# Designing a Minibinder Against Vitreoscilla Pyrimidine Dimer DNA Glycosylase

The target is pyrimidine dimer DNA glycosylase from Vitreoscilla, in a sequence that may be one domain of the protein.

Target sequence: MRLWHHDLLPYLPRSQLLAQWRELNSIYAKEDQHVLINYVYEYPKEDLYAYSLMVVAQMQARGFQIRAWDKYEAYFAAYRTLKPSQLPRQPFAKHHDGAYLNVCFFNLYEKWVCGQKDYPIELFESLKNFWLTKTAAQNSDKEVFLNSLLRSIS

Starting binder: MKLKLTEEEEKEMKRKYKELKEFFNQNGVPISERVLKEILKKILKNHLGKPDATDKDVDELIKKFE

In silico complex, binder last:
């Protein structure tokens, strides 16, 4: 159980994206406690609101129909009038740092390598390219290695 | 059955093993045993043409490389 790094939400396979929404609803309903997510309660609620909007946007862009809005709407009732410019652009910025991006990326890498069925190669390639752009601007060796490795295991 | 590797194939597998561990460590995420084994098995099957490679074959190679 975790909040995926906010930059990686576009690259989650279907299962992980849907699970993220369910985990968010557990927070909305009872402020669920778990060692990997408890940091969210140390940030302003605007961070979780911004993160939640990113998850919703991804689900809607993929054509998912969200039916259970009541907990989300109740939890963020005081925040509905906030304009996008008033929300953090990088929610959980201290926790969602470069090291956390790598933890999340390699977790998704593991899912794809081990044959997760709802992780199409095109989505995984997009994840890889994003990660290389985000992290390897100063080290082309990463790109050469990952491309060589992908060819070897494909 | 027993996996048959030439000396050059075994050297390549050892190099890939070391490169994988180094790559993950350089990015701050030590490679898990499960991911390491799965990648090496896919290299054997797909790159080196060893379609009968098993998890046991990979375990034995890793023991040689350590």

Every structure and every binding effect described here is computed by a structural model, not measured: a likely prediction, but an unverified one.

## The loop and the second helix

True or false: the V29->G variant binds the target less tightly than the running best, here the starting design, does. True; it is predicted to bind far less tightly. V29 sits in the binder's loop between its two helices, where it packs against the target's N102, V103 and F106. G29 keeps no steady contact with any of them. Further along the binder, R34 loses its salt bridge with the target's E110, I39 loses L149, and K42 loses V113. The likely reason is that glycine has no side chain to offer this partly hydrophobic patch. The starting design remains the running best.

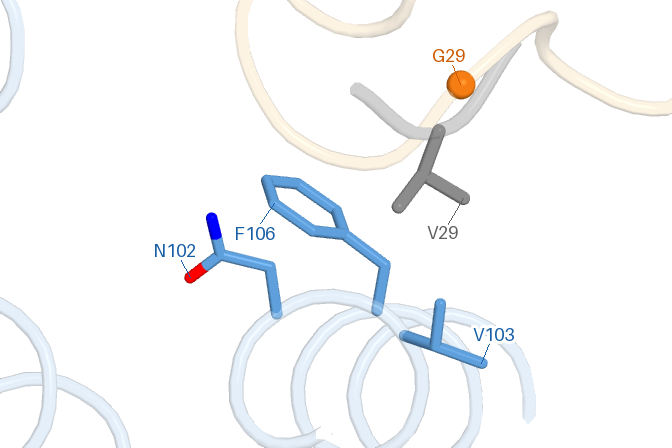
Close-up of V29->G, with the old side chain in gray, the new one in orange and the target's N102, V103 and F106 in blue. The close-ups each come from a single predicted structure, whose polar contacts are dashed; the description keeps to bonds found in a majority of the models.

Is the binder predicted to bind better or worse after V35->L? Better, and by a large predicted margin. Position 35 is on the binder's second helix. V35 touches only the target's E110, while L35 reaches Y109, E110 and V113. Nearby, the binder's S32 gains a hydrogen bond to E110, and R34 now packs against that same residue. There are small costs elsewhere: F23 loses W131, and H47 loses S152. Leucine is larger than valine and just as hydrophobic, which probably lets it cover more of the target. L35 is carried forward in the new running best.

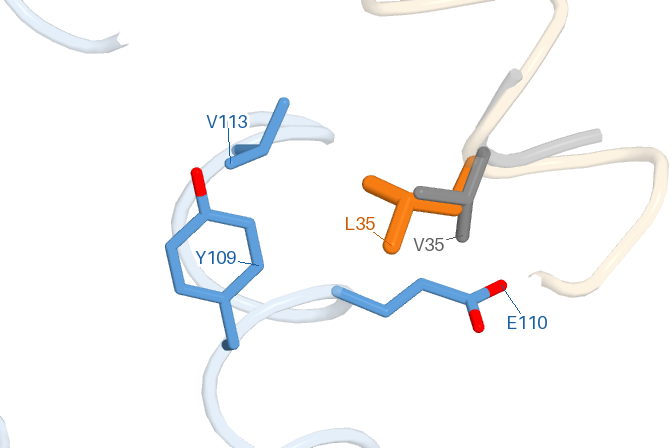
Close-up of V35->L with the target's Y109, E110 and V113.

Hypothetically, would I43->V make this binder worse at binding the target or better? Neither; the predicted affinity is about the same. I43, on the binder's second helix, packs against the target's S152. V43 makes only light contact with S152 and I153, and the binder's R34 stops packing against E110. Since both side chains are hydrophobic and differ little in size, a small effect is unsurprising. The substitution is not kept, so position 43 stays isoleucine.

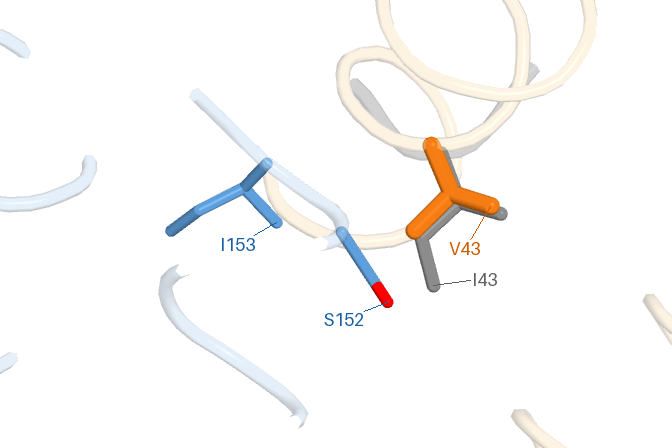
Close-up of I43->V with the target's S152 and I153.

## Across both helices

When you have a moment, I would like to know how the K16->L/F24->H/H47->K variant compares with the running best in its affinity for the target. It is predicted to outperform it, by a plain margin. Positions 16 and 24 are on the binder's first helix, and 47 is on the second. K16 only grazes the target's S148 and S152, and L16 has no steady contact. H24 still packs against F106 and Y109, as F24 did, and K47 brushes S152 much as H47 did. F23 regains W131, but R34 loses its packing on E110, and N46 loses its packing on I153 and S154. These contacts do not explain the gain, and nothing here shows which substitution earns it. All three are carried forward.

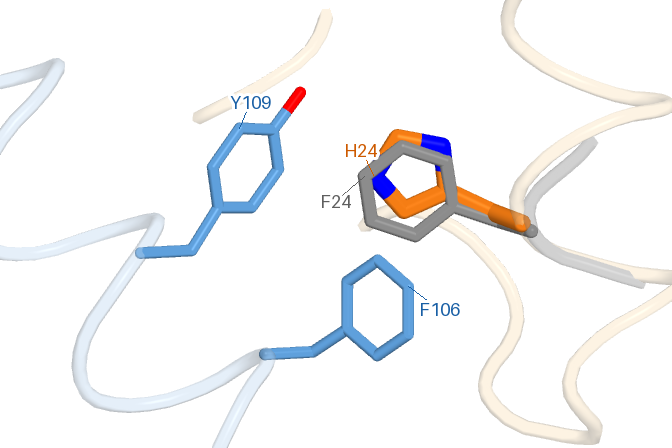
Close-up of F24->H with the target's F106 and Y109.

True or false: the E19->Y/L20->A/E38->K variant binds less tightly than the running best does. True; the predicted loss is large. On the first helix, E19 packs against the target's F145, while Y19 adds contact with D141 and hydrogen bonds to the backbone of D141 and K142. L20 covers F145 and L149, but A20 reaches only F145. On the second helix, E38 touches V113 and C114, and K38 keeps only C114. Two other binder residues gain hydrogen bonds, H24 to Y109 and N46 to the backbone of S152. Against that, S32 loses its bond to E110, R34 loses C114, and K42 loses V113. Alanine's smaller side chain may be part of the problem, but the three changes cannot be separated. None is kept.

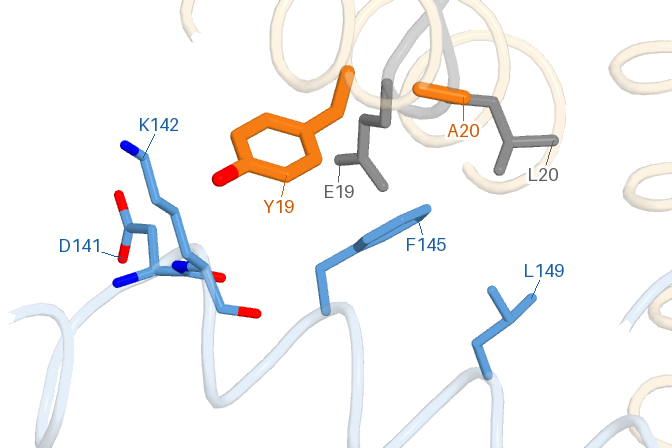
Close-up of E19->Y and L20->A with the target's D141, K142, F145 and L149.

Does the model expect the binder to bind better or worse after R15->T/I39->Q/I43->V/D52->G? Better, by a plain predicted margin. Positions 15, on the first helix, and 52, in a loop, have no steady contact with the target before or after. On the second helix, I39 packs against L149, whereas Q39 turns to Y109, packing against it and forming a hydrogen bond. I43 lightly touches L149, S152 and I153, while V43 packs against S152. The binder's R34 regains E110 and N46 regains S154, though H24 loses Y109. The polar partnership between Q39 and Y109 is a plausible contributor, but the four substitutions arrive together and none can be given the credit. All four join the running best.

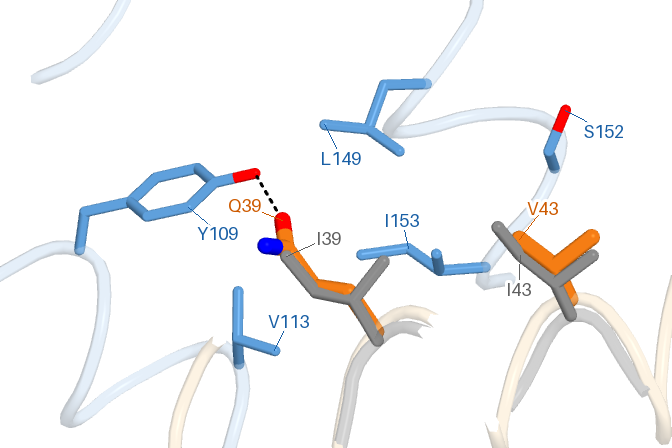
Close-up of I39->Q and I43->V with the target's Y109, V113, L149, S152 and I153.

## Around Y109, V113 and I153

Hypothetically, would K42->R make this binder worse or better at binding the target? Neither better nor worse, according to the prediction. K42, on the binder's second helix, packs against the target's V113 and I153. R42 keeps I153 and replaces its packing on V113 with a hydrogen bond to that residue's backbone. The neighboring Q39 also picks up contact with I153. Lysine and arginine are both long and positively charged, which probably explains why the exchange matters so little. K42 stays.

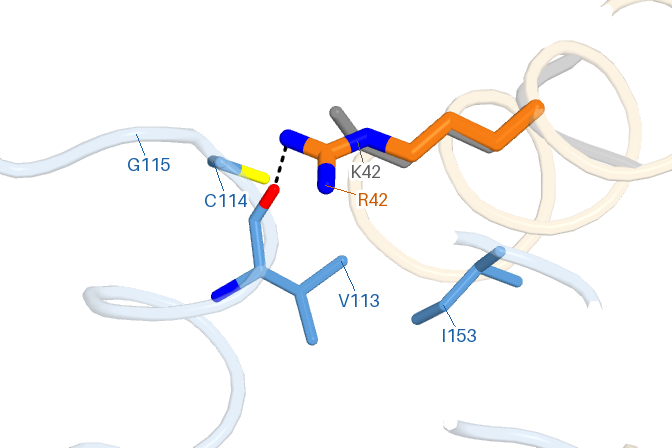
Close-up of K42->R with the target's V113, C114, G115 and I153.

When you have a moment, how does the F23->I/E38->L/N46->H variant compare with the running best in affinity? It is predicted to fall far short. F23, on the binder's first helix, packs against five target residues: F106, W131, K142, F145 and L146. On the second helix, E38 touches V113 and C114, while N46 packs against S154 and hydrogen-bonds to the backbone of I153 and S154. For the variant, the model cannot settle on a reliable placement, so its new contacts cannot be read. Isoleucine lacks phenylalanine's ring and may fill the F23 site poorly, but the other two changes could share the blame. The running best is unchanged.

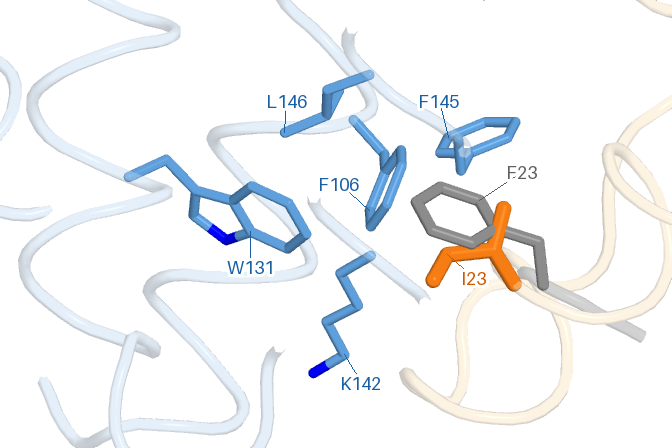
Close-up of F23->I with the target's F106, W131, K142, F145 and L146.

True or false: the Q39->K variant binds the target less tightly than the running best does. True; it is predicted to bind far less tightly, and this time a single substitution is responsible. Q39 packs against the target's Y109 and hydrogen-bonds to it. K39 gives up both and packs against I153 instead. Other binder residues lose ground too: L20 loses F145, V43 loses S152, and N46 loses its hydrogen bond to the backbone of S154. A likely reason is that lysine brings a positive charge to a spot served better by uncharged side chains. Q39 stays.

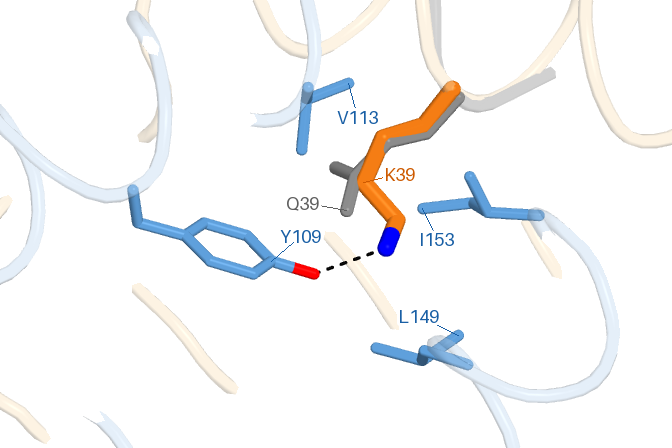
Close-up of Q39->K with the target's Y109, V113, L149 and I153.

## The first helix, facing F106 and F145

Is the binder predicted to bind better or worse after L16->I/F23->D/N46->Q? Much worse, according to the model. L16 makes only light contact with the target's L149. F23 sits among F106, W131, K142, F145 and L146, and N46 holds the backbone of I153 and S154. The model finds no dependable placement for this candidate, so there are no new contacts to compare. Aspartate is small and negatively charged, probably a poor replacement for an aromatic ring in such largely hydrophobic company. Even so, the three substitutions were not tested apart. None is kept.

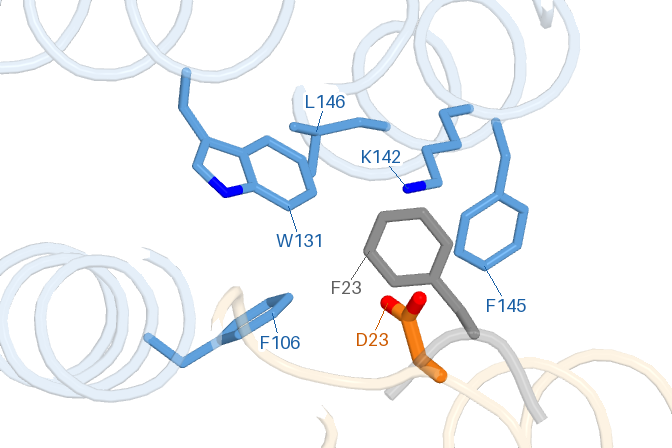
Close-up of F23->D, with the variant laid onto the earlier design's pose, and the target's F106, W131, K142, F145 and L146.

Hypothetically, would H24->K make this binder worse at binding the target or better? Worse, by a large predicted margin. H24, on the binder's first helix, packs against the target's F106. With K24, the binder no longer has a placement the model trusts, so where the lysine goes is unknown. Both side chains that have served here, phenylalanine at the start and histidine now, are aromatic. Lysine is not, which may be why it fails beside F106. The running best keeps H24.

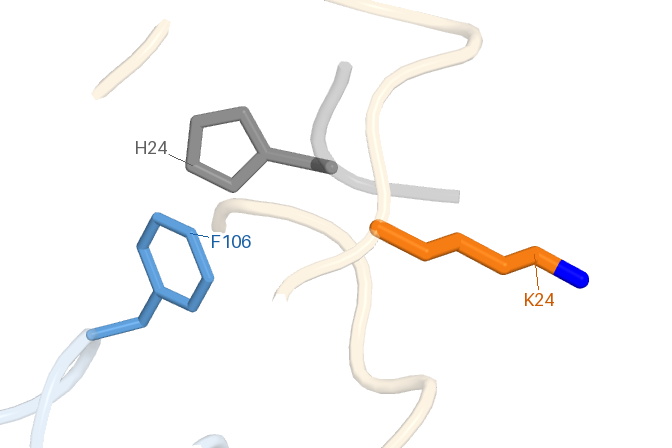
Close-up of H24->K, with the variant laid onto the earlier design's pose, and the target's F106.

When you have a moment, I would like to know how the E19->M/F23->W/R34->F variant compares with the running best. It is predicted to fall far short. E19 packs against the target's F145, and F23 fills its five-residue site. R34, at the start of the second helix, contacts E110 and C114 and forms a salt bridge with E110. No trustworthy placement emerges for the variant. One possible reason is that F34 removes the positive charge facing the acidic E110, but the bulkier W23 or M19 could matter as much. All three positions revert.

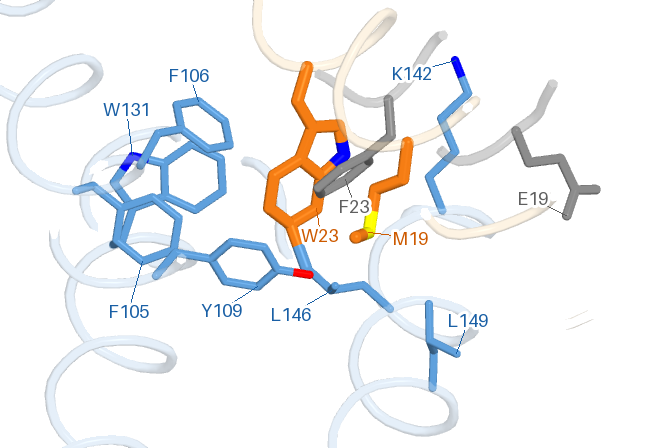
Close-up of F23->W and E19->M with the target's F105, F106, Y109, W131, K142, L146 and L149.

## The turn between the helices

True or false: the N27->V variant binds less tightly than the running best does. False; predicted binding is roughly equal. N27 lies near the end of the binder's first helix. Its backbone hydrogen-bonds to the target's N102, and the residue also packs against F106 and W131 and hydrogen-bonds to K142. V27 keeps the backbone bond and loses the one to K142, but it packs against N102, F106, W131 and K142. Added hydrophobic contact probably offsets the lost polar one. Elsewhere, K42 swaps packing on V113 for a hydrogen bond to its backbone, and N46 loses its bond to the backbone of S154. N27 stays.

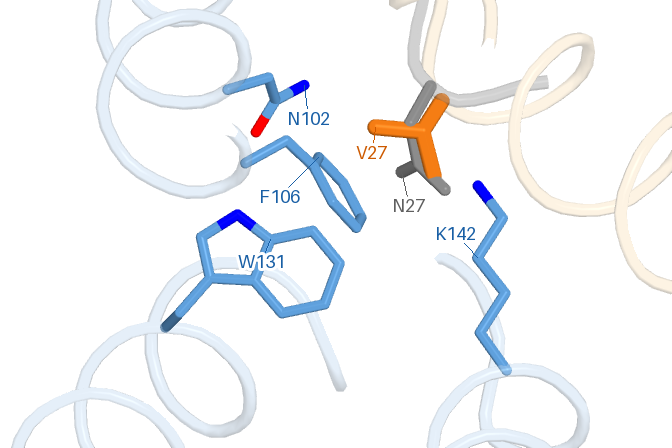
Close-up of N27->V with the target's N102, F106, W131 and K142.

Does the model expect the binder to bind better or worse after S32->Y? Worse, by a plain predicted margin. S32, in the binder's loop, hydrogen-bonds to the target's E110. Y32 packs against E110 without that bond. K42 again trades its packing on V113 for a hydrogen bond to that residue's backbone, V43 loses S152, and N46 loses its packing on S154. Tyrosine is much bulkier than serine, so it may disturb the fit here. S32 stays.

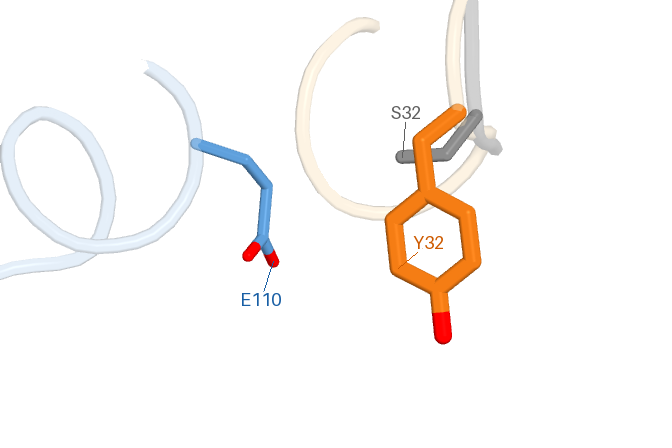
Close-up of S32->Y with the target's E110.

Hypothetically, would R34->K make this binder worse or better at binding the target? Neither; the prediction is about the same. R34 packs against the target's E110 and C114 and forms a salt bridge with E110. K34 retains only the contact with C114. The salt bridge therefore does not seem decisive by itself, and keeping a positive charge near E110 may be enough. R34 stays.

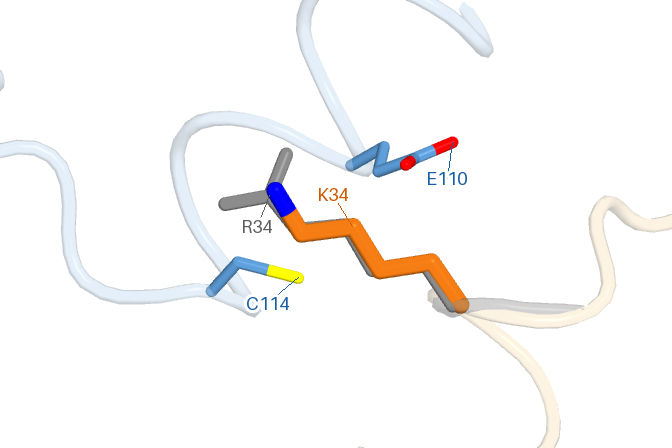
Close-up of R34->K with the target's E110 and C114.

## From F23 to V43

When you have a moment, how does the F23->M/E38->K/V43->L variant compare with the running best in its affinity for the target? It falls far short, by prediction. M23 holds on to F145 and L146 but loses F106, W131 and K142. K38 keeps C114 and gives up V113, while L43 exchanges S152 for L149 and I153. N27 gains N102 but loses its hydrogen bond to K142, and R34 stops packing against E110. N46 now bonds to the backbone of S152 rather than I153. Methionine has no aromatic ring, which may explain its thinner coverage, though the blame cannot be divided among the three. None is kept.

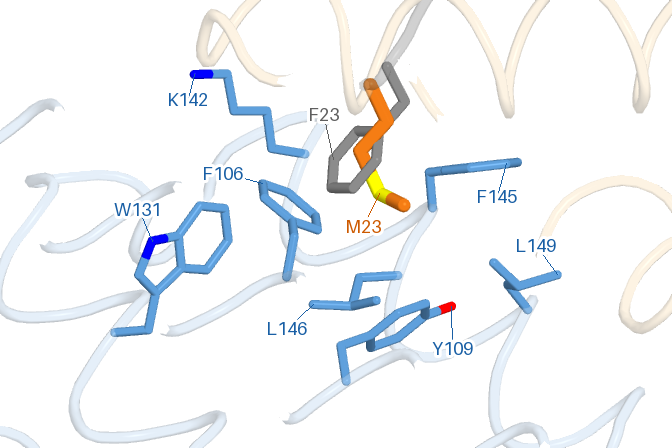
Close-up of F23->M with the target's F106, Y109, W131, K142, F145, L146 and L149.

The overall best is therefore the candidate carrying R15->T, K16->L, F24->H, V35->L, I39->Q, I43->V, H47->K and D52->G, with predicted binding far stronger than that of the starting design.

Final binder: MKLKLTEEEEKEMKTLYKELKEFHNQNGVPISERLLKEQLKKVLKNKLGKPGATDKDVDELIKKFE

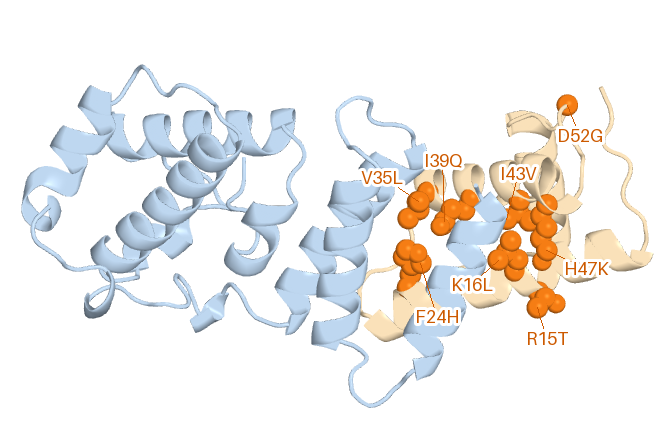
The whole final complex, with the target in pale blue, the binder in pale orange and the side chains that differ from the start as orange spheres.

## What this target wants from a binder

The predictions favor an aromatic side chain at position 24, beside the target's F106; lysine there is strongly disfavored. They also favor phenylalanine at 23, among F106, W131, K142, F145 and L146. Isoleucine, aspartate, tryptophan and methionine all appear there in losing candidates, but always with other changes, so that lesson is likely rather than isolated.

In the loop, keep a real side chain at 29 and a small polar one at 32. On the second helix, leucine suits 35, where it spans Y109, E110 and V113. An uncharged side chain suits 39, and lysine should be avoided there. A positive charge works at 34, near E110, and at 42, near V113 and I153, with arginine and lysine looking interchangeable at both. Position 27 tolerates asparagine or valine.

Leave L20, E38 and N46 alone unless each can be tested singly: changes there appear only in losing combinations, so their own effects remain unknown.